# Refining a minibinder against an SRPBCC family protein

The target is an SRPBCC family protein from Micrococcaceae. Its binding site combines one face of a helix with neighbouring strands and loops.

Target sequence: MGANTAFTVTEQVYVPPARAWALLTDWAAAPAWMPDVSEMHAEGPLAVGQTIDFHSQGHDRSCTVSQLDVGRSITIASSQGDVQAYYRYELDGDGGATRLTLTADVVISEELAGMADQIRTAMAEADSGQLAGFKRFAEAAP

Starting binder, 84 residues: SKSAEEILEEILELIEEYRRRGMTPRNVRKLRREIRRRVSKERLIEVLSLVPVEEEPDIFSFLLNIVLNWPEDAREDAEEEARQ

Structure prediction before any mutation:
């Protein structure tokens, strides 16, 4: 548990881990389960350093794959001015289903340090329900 | 000079005005630009610190987004005005 952690959440997703991984890393499908994303794509195969481009809240943005253990975990890093966010997804097999954990860490510059707790709270309010959405999406997919 | 609280009240009133117009992508962009015109980045950070994030997480996130994108968005505004 790091001092920078905004939230950690876990969901039981009733699909096999390989299927959950395929859906999780299918960027084009992300708008179906990420509430504030209207478009998401990347060039080439999944790899550390890959840039993922997306549209959210009136802005074109990008994030980067900063850590990858294919089929088991992926970390997405995003930088926006004074804030650096890291979203780590971890998949574990659980009786033919998948236990999916999301940990969000945020590093905040000195200029905004006085409101770091509020920024983490806002991040949790925005994103901690993401995995429930993924569960509904994954379990409804054929 | 206006207090941070007075500026926040003005910003909240402006947000409500745009909610009545419709929060289309174009109107959201206009709203962000109007807020940037009325305050400096440093003043907006003071205003942001007054927003009760537990009660108004959407307003906090909206204003925080303006602060975080300030250099890029201000540059784009200047480029658009130069073309007109």
């Amino acid at each position: 548990m790091g001092a920078n952690t905004a939230f950690t959440v876990t969901e039981q997703v009733y699909v096999p881990p390989a299927r959950a991984w395929a859906l999780l890393t299918d960027w084009a499908a992300a708008p179906a389960w990420m509430p504030d994303v209207s478009e998401m794509h990347a060039e080439g195969p999944l790899a550390v350093g890959q840039t993922i481009d997306f549209h959210s809240q009136g802005h074109d943005r990008s994030c980067t794959v900063s850590q990858l253990d294919v089929g088991r975990s992926i970390t997405i890093a995003s930088s926006q001015g004074d804030v650096q966010a890291y979203y780590r997804y971890e998949l574990d097999g659980d009786g033919g289903a998948t236990r999916l954990t999301l940990t969000a860490d945020v590093v905040i510059s000195e200029e905004l340090a006085g409101m770091a707790d509020q920024i983490r709270t806002a991040m949790a309010e925005a994103d901690s329900g993401q995995l429930a959405g993924f569960k509904r999406f994954a379990e409804a997919a054929p | 000079s206006k207090s941070a609280e007075e500026i926040l009240e003005e910003i909240l009133e402006l947000i409500e005005e745009y909610r009545r117009r419709g929060m289309t992508p174009r109107n959201v962009r206009k709203l962000r630009r109007e807020i940037r015109r009325r305050v400096s980045k440093e003043r907006l950070i003071e205003v942001l610190s007054l927003v009760p994030v537990e009660e108004e997480p959407d307003i906090f996130s909206f204003l925080l987004n303006i602060v975080l994108n300030w250099p890029e968005d201000a540059r784009e505004d200047a480029e658009e005005e130069a073309r007109q």

All structures and binding outcomes here are computed, and none is measured. Each variant mutates the current lead, the best binder so far, and is compared with it. Residues belong to the binder unless assigned to the target.

## Variant 1

Does p.Ile45Ser + p.Ser49Leu make predicted binding tighter, looser or the same?

Prediction: Looser. In helix 3, Ile45 rests against target Glu111 and Leu112, whereas serine only grazes target Met115. Leu49 improves contact with that methionine, but Lys41 loses its salt bridge to target Glu111. The losses may outweigh the gain, and the starting design stays.

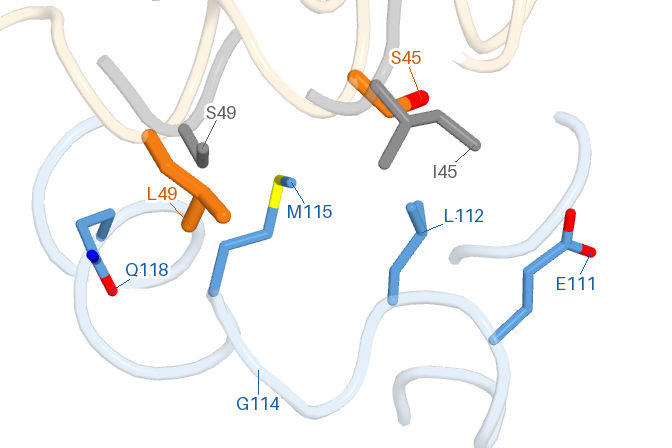
p.Ile45Ser + p.Ser49Leu near target Glu111, Leu112 and Met115, with old side chains gray, new ones orange and target residues blue. In every panel, a dashed line is a polar contact in that particular model; the description keeps to bonds found in a majority of the models.

## Variant 2

Would you keep p.Leu48Ile + p.Asp73Tyr or drop it?

Prediction: Either way; modelled binding holds steady. Residue 48 still meets target Met115, and Tyr73 keeps the hydrogen bond to target His59 while adding packing. Gains and losses elsewhere may cancel. Neither mutation is carried forward.

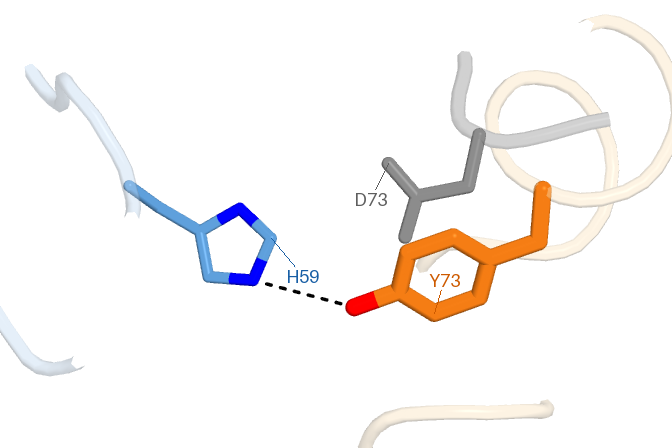
p.Asp73Tyr beside target His59.

## Variant 3

Is p.Ser49Leu + p.Phe60Met expected to increase affinity?

Prediction: No; a large decrease is expected. Phe60, in helix 4, lies against target Gln118, Ile119 and Ala122. Losing its ring is a plausible cause, but the variant cannot be placed reliably on the target, so its contacts offer no explanation.

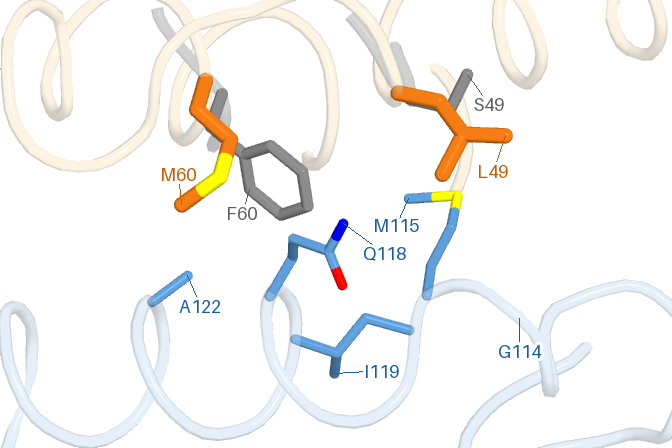
p.Ser49Leu + p.Phe60Met with target Met115, Gln118, Ile119 and Ala122.

## Variant 4

Is predicted binding better after p.Leu64Trp + p.Leu68Ile, or not?

Prediction: No, it is much worse. In helix 4, Leu64 contacts target Ile119, and Leu68 contacts target Gln80 and Val83. Extra bulk or altered branching might spoil the fit, though no dependable bound arrangement emerges to show how.

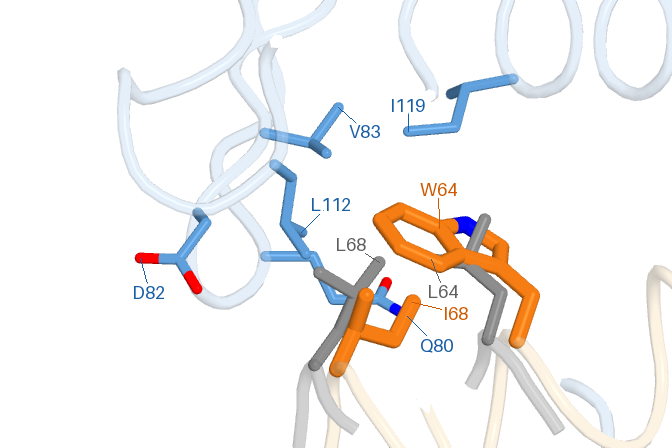
p.Leu64Trp + p.Leu68Ile near target Gln80, Val83 and Ile119.

## Variant 5

After p.Ser61Arg + p.Glu72Asn, how well is the design expected to bind?

Prediction: Probably better than before. Ser61, in helix 4, scarcely reaches target Ala122, while the longer arginine lies across target Ala122 and Ala126. Residue 72 makes no lasting contact in either form. The added packing may explain the gain, but the mutations are not separated. Both enter the current lead.

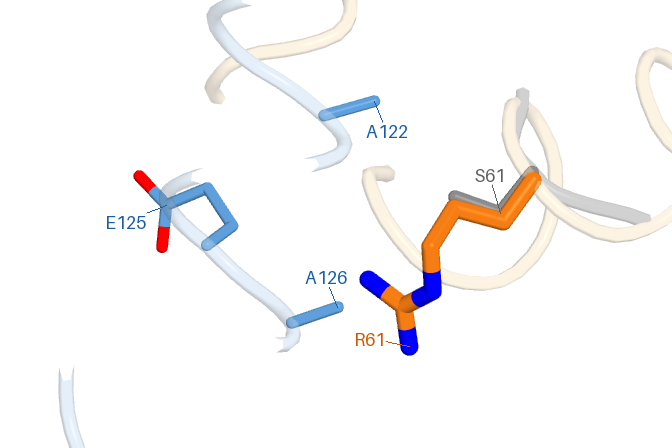
p.Ser61Arg with target Ala122, Glu125 and Ala126.

## Variant 6

Rate p.Ile45Trp + p.Glu54Asp: helps, hurts or neutral?

Prediction: Hurts badly. Trp45 retains contact with target Leu112 but not Glu111, and Asp54, in a loop, only brushes target Thr121. Despite new contacts elsewhere, Lys41 loses a salt bridge to target Asp82. The bulky indole may displace helix 3.

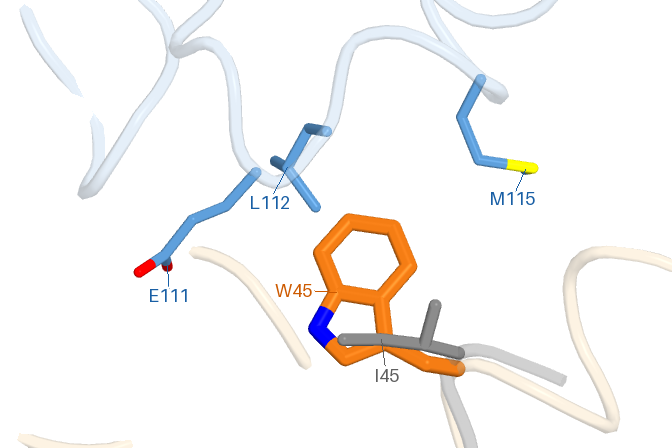
p.Ile45Trp beside target Glu111, Leu112 and Met115.

## Variant 7

What is your verdict on p.Arg32Glu: tighter, looser or the same predicted binding?

Prediction: The same. In helix 2, residue 32 trades a hydrogen bond to the backbone of target Gln57 for bonding and packing with target His59. Arg29 gains contact with that histidine as Asn69 loses it. The exchange seems even and is not adopted.

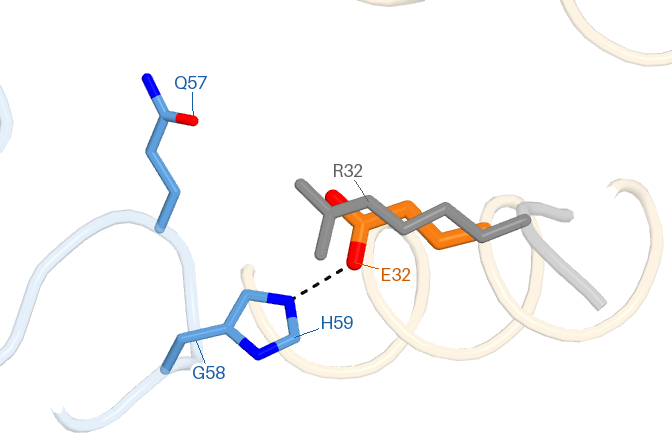
p.Arg32Glu near target Gln57, Gly58 and His59.

## Variant 8

Would you keep or drop p.Arg61Met?

Prediction: Drop it; modelled binding suffers. Methionine contacts target Met123 instead of the target's Ala122 and Ala126. Covering those alanines appears more useful than simply being hydrophobic.

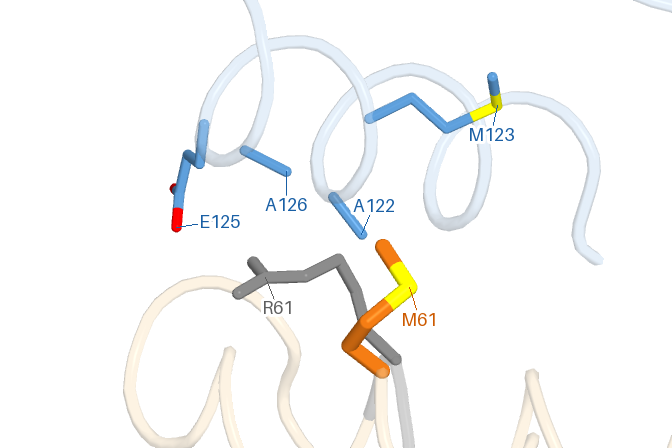
p.Arg61Met with target Ala122, Met123 and Ala126.

## Variant 9

Is p.Phe60Met + p.Asn69Asp expected to raise affinity?

Prediction: No; a decrease is expected. Met60 keeps contact with target Gln118 but loses target Ile119 and Ala122. Residue 69, in helix 4, leaves target His59 for a salt bridge to target Arg61 and a hydrogen bond to target Gln80. These apparently cannot repay the lost packing.

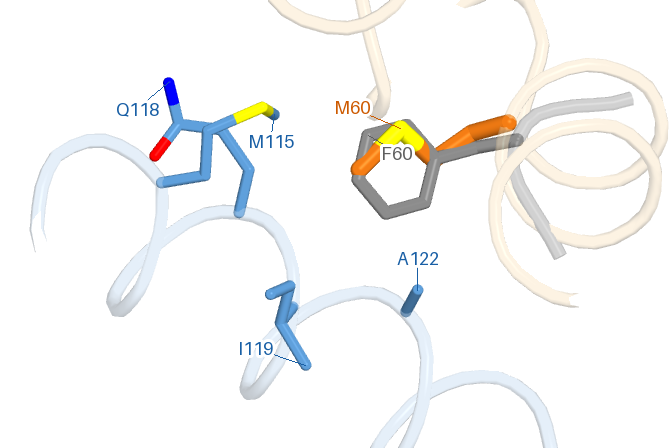
p.Phe60Met beside target Gln118, Ile119 and Ala122.

## Variant 10

Is computed binding better after p.Leu68Arg, or not?

Prediction: No, it is worse. Arginine preserves packing with target Gln80 and Val83 and adds a hydrogen bond to that valine's backbone. However, it brings positive charge close to target Arg61, and repulsion may outweigh the new bond.

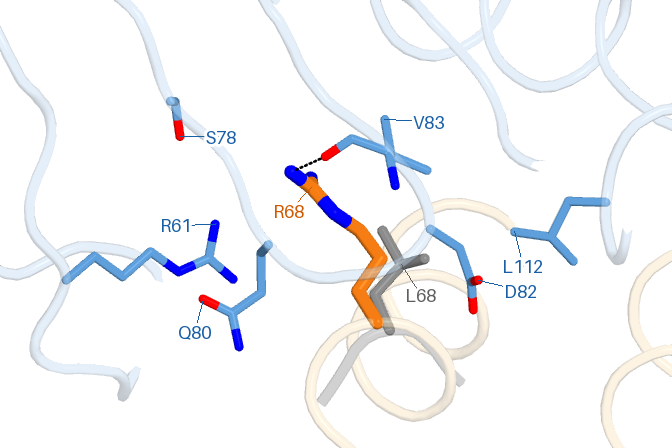
p.Leu68Arg near target Arg61, Gln80 and Val83.

## Variant 11

How well is the design expected to bind after p.Asn69Asp?

Prediction: Probably better than before. Aspartate exchanges contact with target His59 for a salt bridge to target Arg61. Both Asp69 and Asn65 now hydrogen-bond to target Gln80. Charge pairing plausibly drives the gain, and this becomes the current lead. The result also implicates Met60 in variant 9's decline.

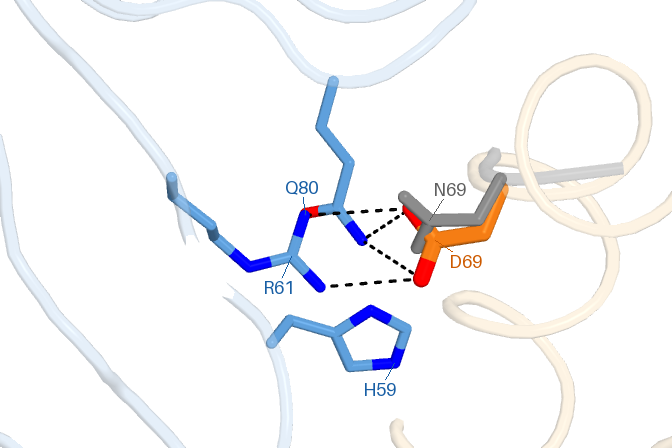
p.Asn69Asp with target His59, Arg61 and Gln80.

## Variant 12

Does p.Val53Pro help, hurt or make no difference?

Prediction: It hurts. Proline touches the same target residues as the loop's valine: Gln118, Thr121 and Ala122. Glu54 gains contact with target Thr121, but binder Arg61 loses target Ala126. A stiffer loop might shift the following helix.

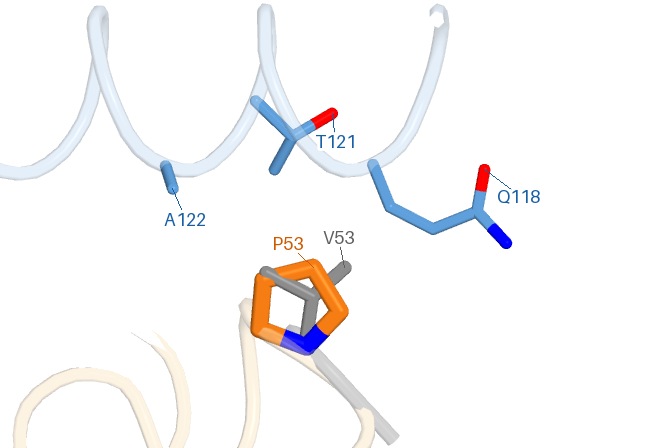
p.Val53Pro beside target Gln118, Thr121 and Ala122.

## Variant 13

With p.Lys41Phe, is predicted binding tighter, looser or the same?

Prediction: The same. Phenylalanine gives up the salt bridge from helix 3 to target Glu111, but Glu42 also stops sitting near that like charge. These effects may offset each other. The current lead keeps Lys41.

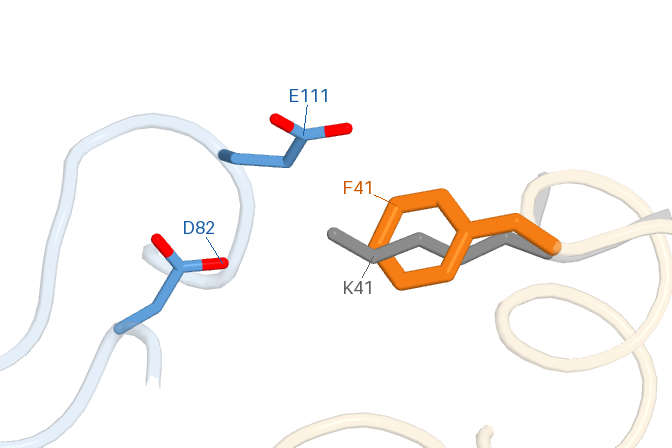
p.Lys41Phe near target Asp82 and Glu111.

## Variant 14

Would you keep p.Val28Ile + p.Arg32Glu or drop it?

Prediction: Keep it; modelled binding improves. In helix 2, Ile28 reaches target Gln57, where valine has no stable contact. Glu32 bonds to and packs against target His59, which Arg32 only skims, and Arg29 joins it there. Glu32 alone is neutral in variant 7, so the gain may need Ile28, the pair or the newer background. Both mutations join the current lead.

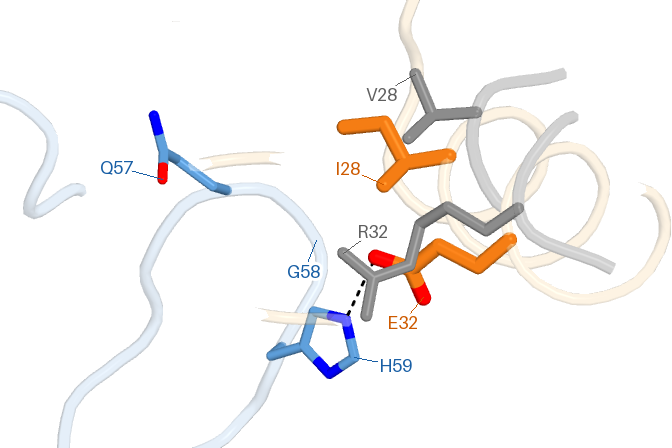
p.Val28Ile + p.Arg32Glu with target Gln57, Gly58 and His59.

## Variant 15

Is p.Leu68Phe expected to increase affinity?

Prediction: No; a large decrease is expected. The ring keeps contact with target Gln80 and Val83, loses target Asp82 and reaches target Leu112. A backbone hydrogen bond to target Gly81 also forms. These contacts do not explain the drop, though crowding is possible.

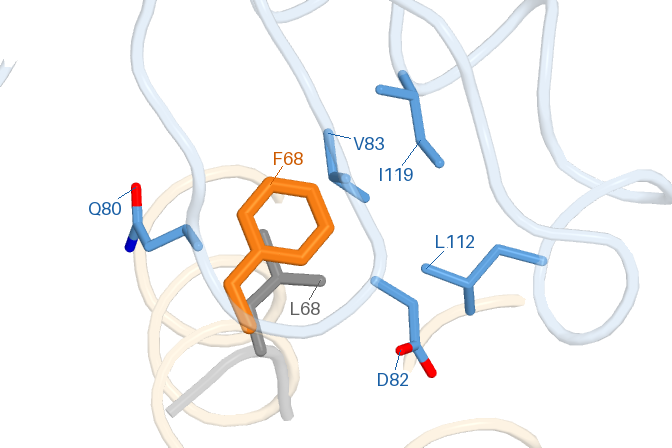
p.Leu68Phe among target Gln80, Asp82, Val83 and Leu112.

## Variant 16

Is predicted binding better after p.Ile28Tyr + p.Asp69Trp, or not?

Prediction: No, it is far worse. Tyr28 adds a hydrogen bond to target Gln57. Trp69 merely leans on target Arg61 and Gln80, replacing the salt bridge and hydrogen bond, and Asn65 loses its bond to that glutamine. Dismantling this polar network is the likelier cause.

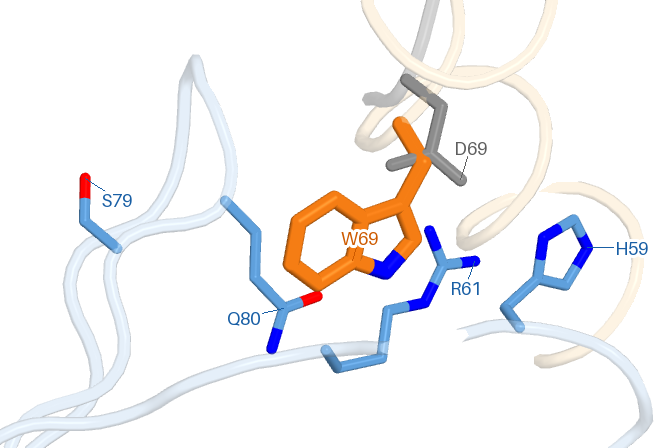
p.Asp69Trp near target His59, Arg61 and Gln80.

## Variant 17

After p.Glu32Asp + p.Ile45Val, how well is the design expected to bind?

Prediction: Probably less well than before. Asp32 seems too short to hold target His59, and Arg29 loses that contact too. Val45 still meets target Leu112, but Lys41 no longer pairs with target Glu111. Either shortening could contribute.

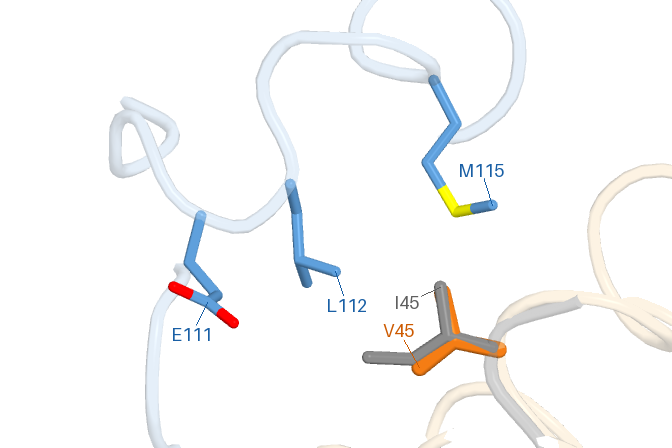
p.Ile45Val with target Glu111, Leu112 and Met115.

## Variant 18

Rate p.Phe60Ala: helps, hurts or neutral?

Prediction: Hurts greatly. Alanine loses the ring's contacts with target Gln118, Ile119 and Ala122. Lys41 and Ile45 also release target Glu111 and Leu112, suggesting that Phe60 helps seat the neighbouring binder helix.

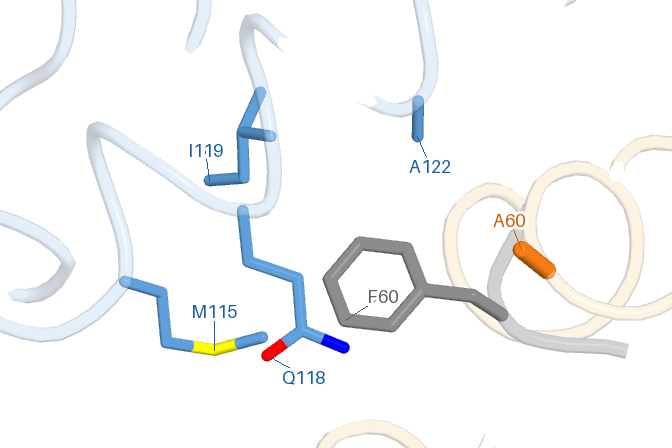
p.Phe60Ala beside target Gln118, Ile119 and Ala122.

## What this target wants

The best design is variant 14, carrying p.Val28Ile + p.Arg32Glu + p.Ser61Arg + p.Asn69Asp + p.Glu72Asn. It is predicted to bind far better than the starting design, with a confidently modelled interface.

Final sequence: SKSAEEILEEILELIEEYRRRGMTPRNIRKLEREIRRRVSKERLIEVLSLVPVEEEPDIFRFLLNIVLDWPNDAREDAEEEARQ

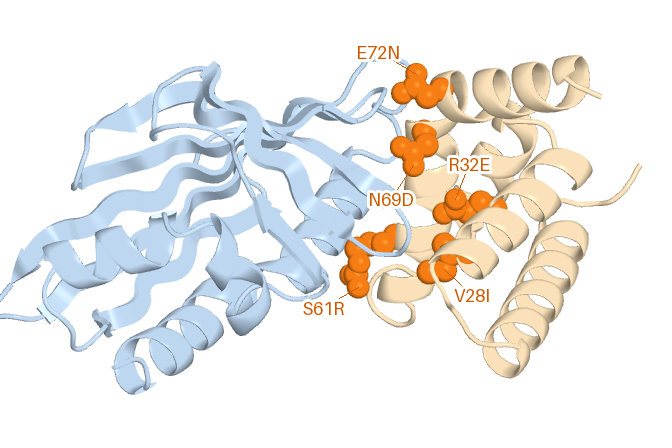
The final complex, with the target pale blue, the binder pale orange and side chains that differ from the start as orange spheres.

Along the target's helix and adjoining loop, the predictions favor a nonpolar surface of Ile45, Leu48, Val53 and Leu64 around the aromatic Phe60, extended by the long side chain of binder Arg61. At position 68, they prefer leucine to a larger ring or a positive charge.

Across the target's strands, they favor matched polar groups: Asp69 facing target Arg61 and Gln80, supported by Asn65, and the combination of Ile28 and Glu32 at target Gln57 and His59.

The predictions argue against removing the ring at 60, placing proline at 53 or using methionine at 61. Resizing Ile45 or introducing tryptophan at 64 or 69 also looks unfavorable, although that evidence comes only from paired mutations.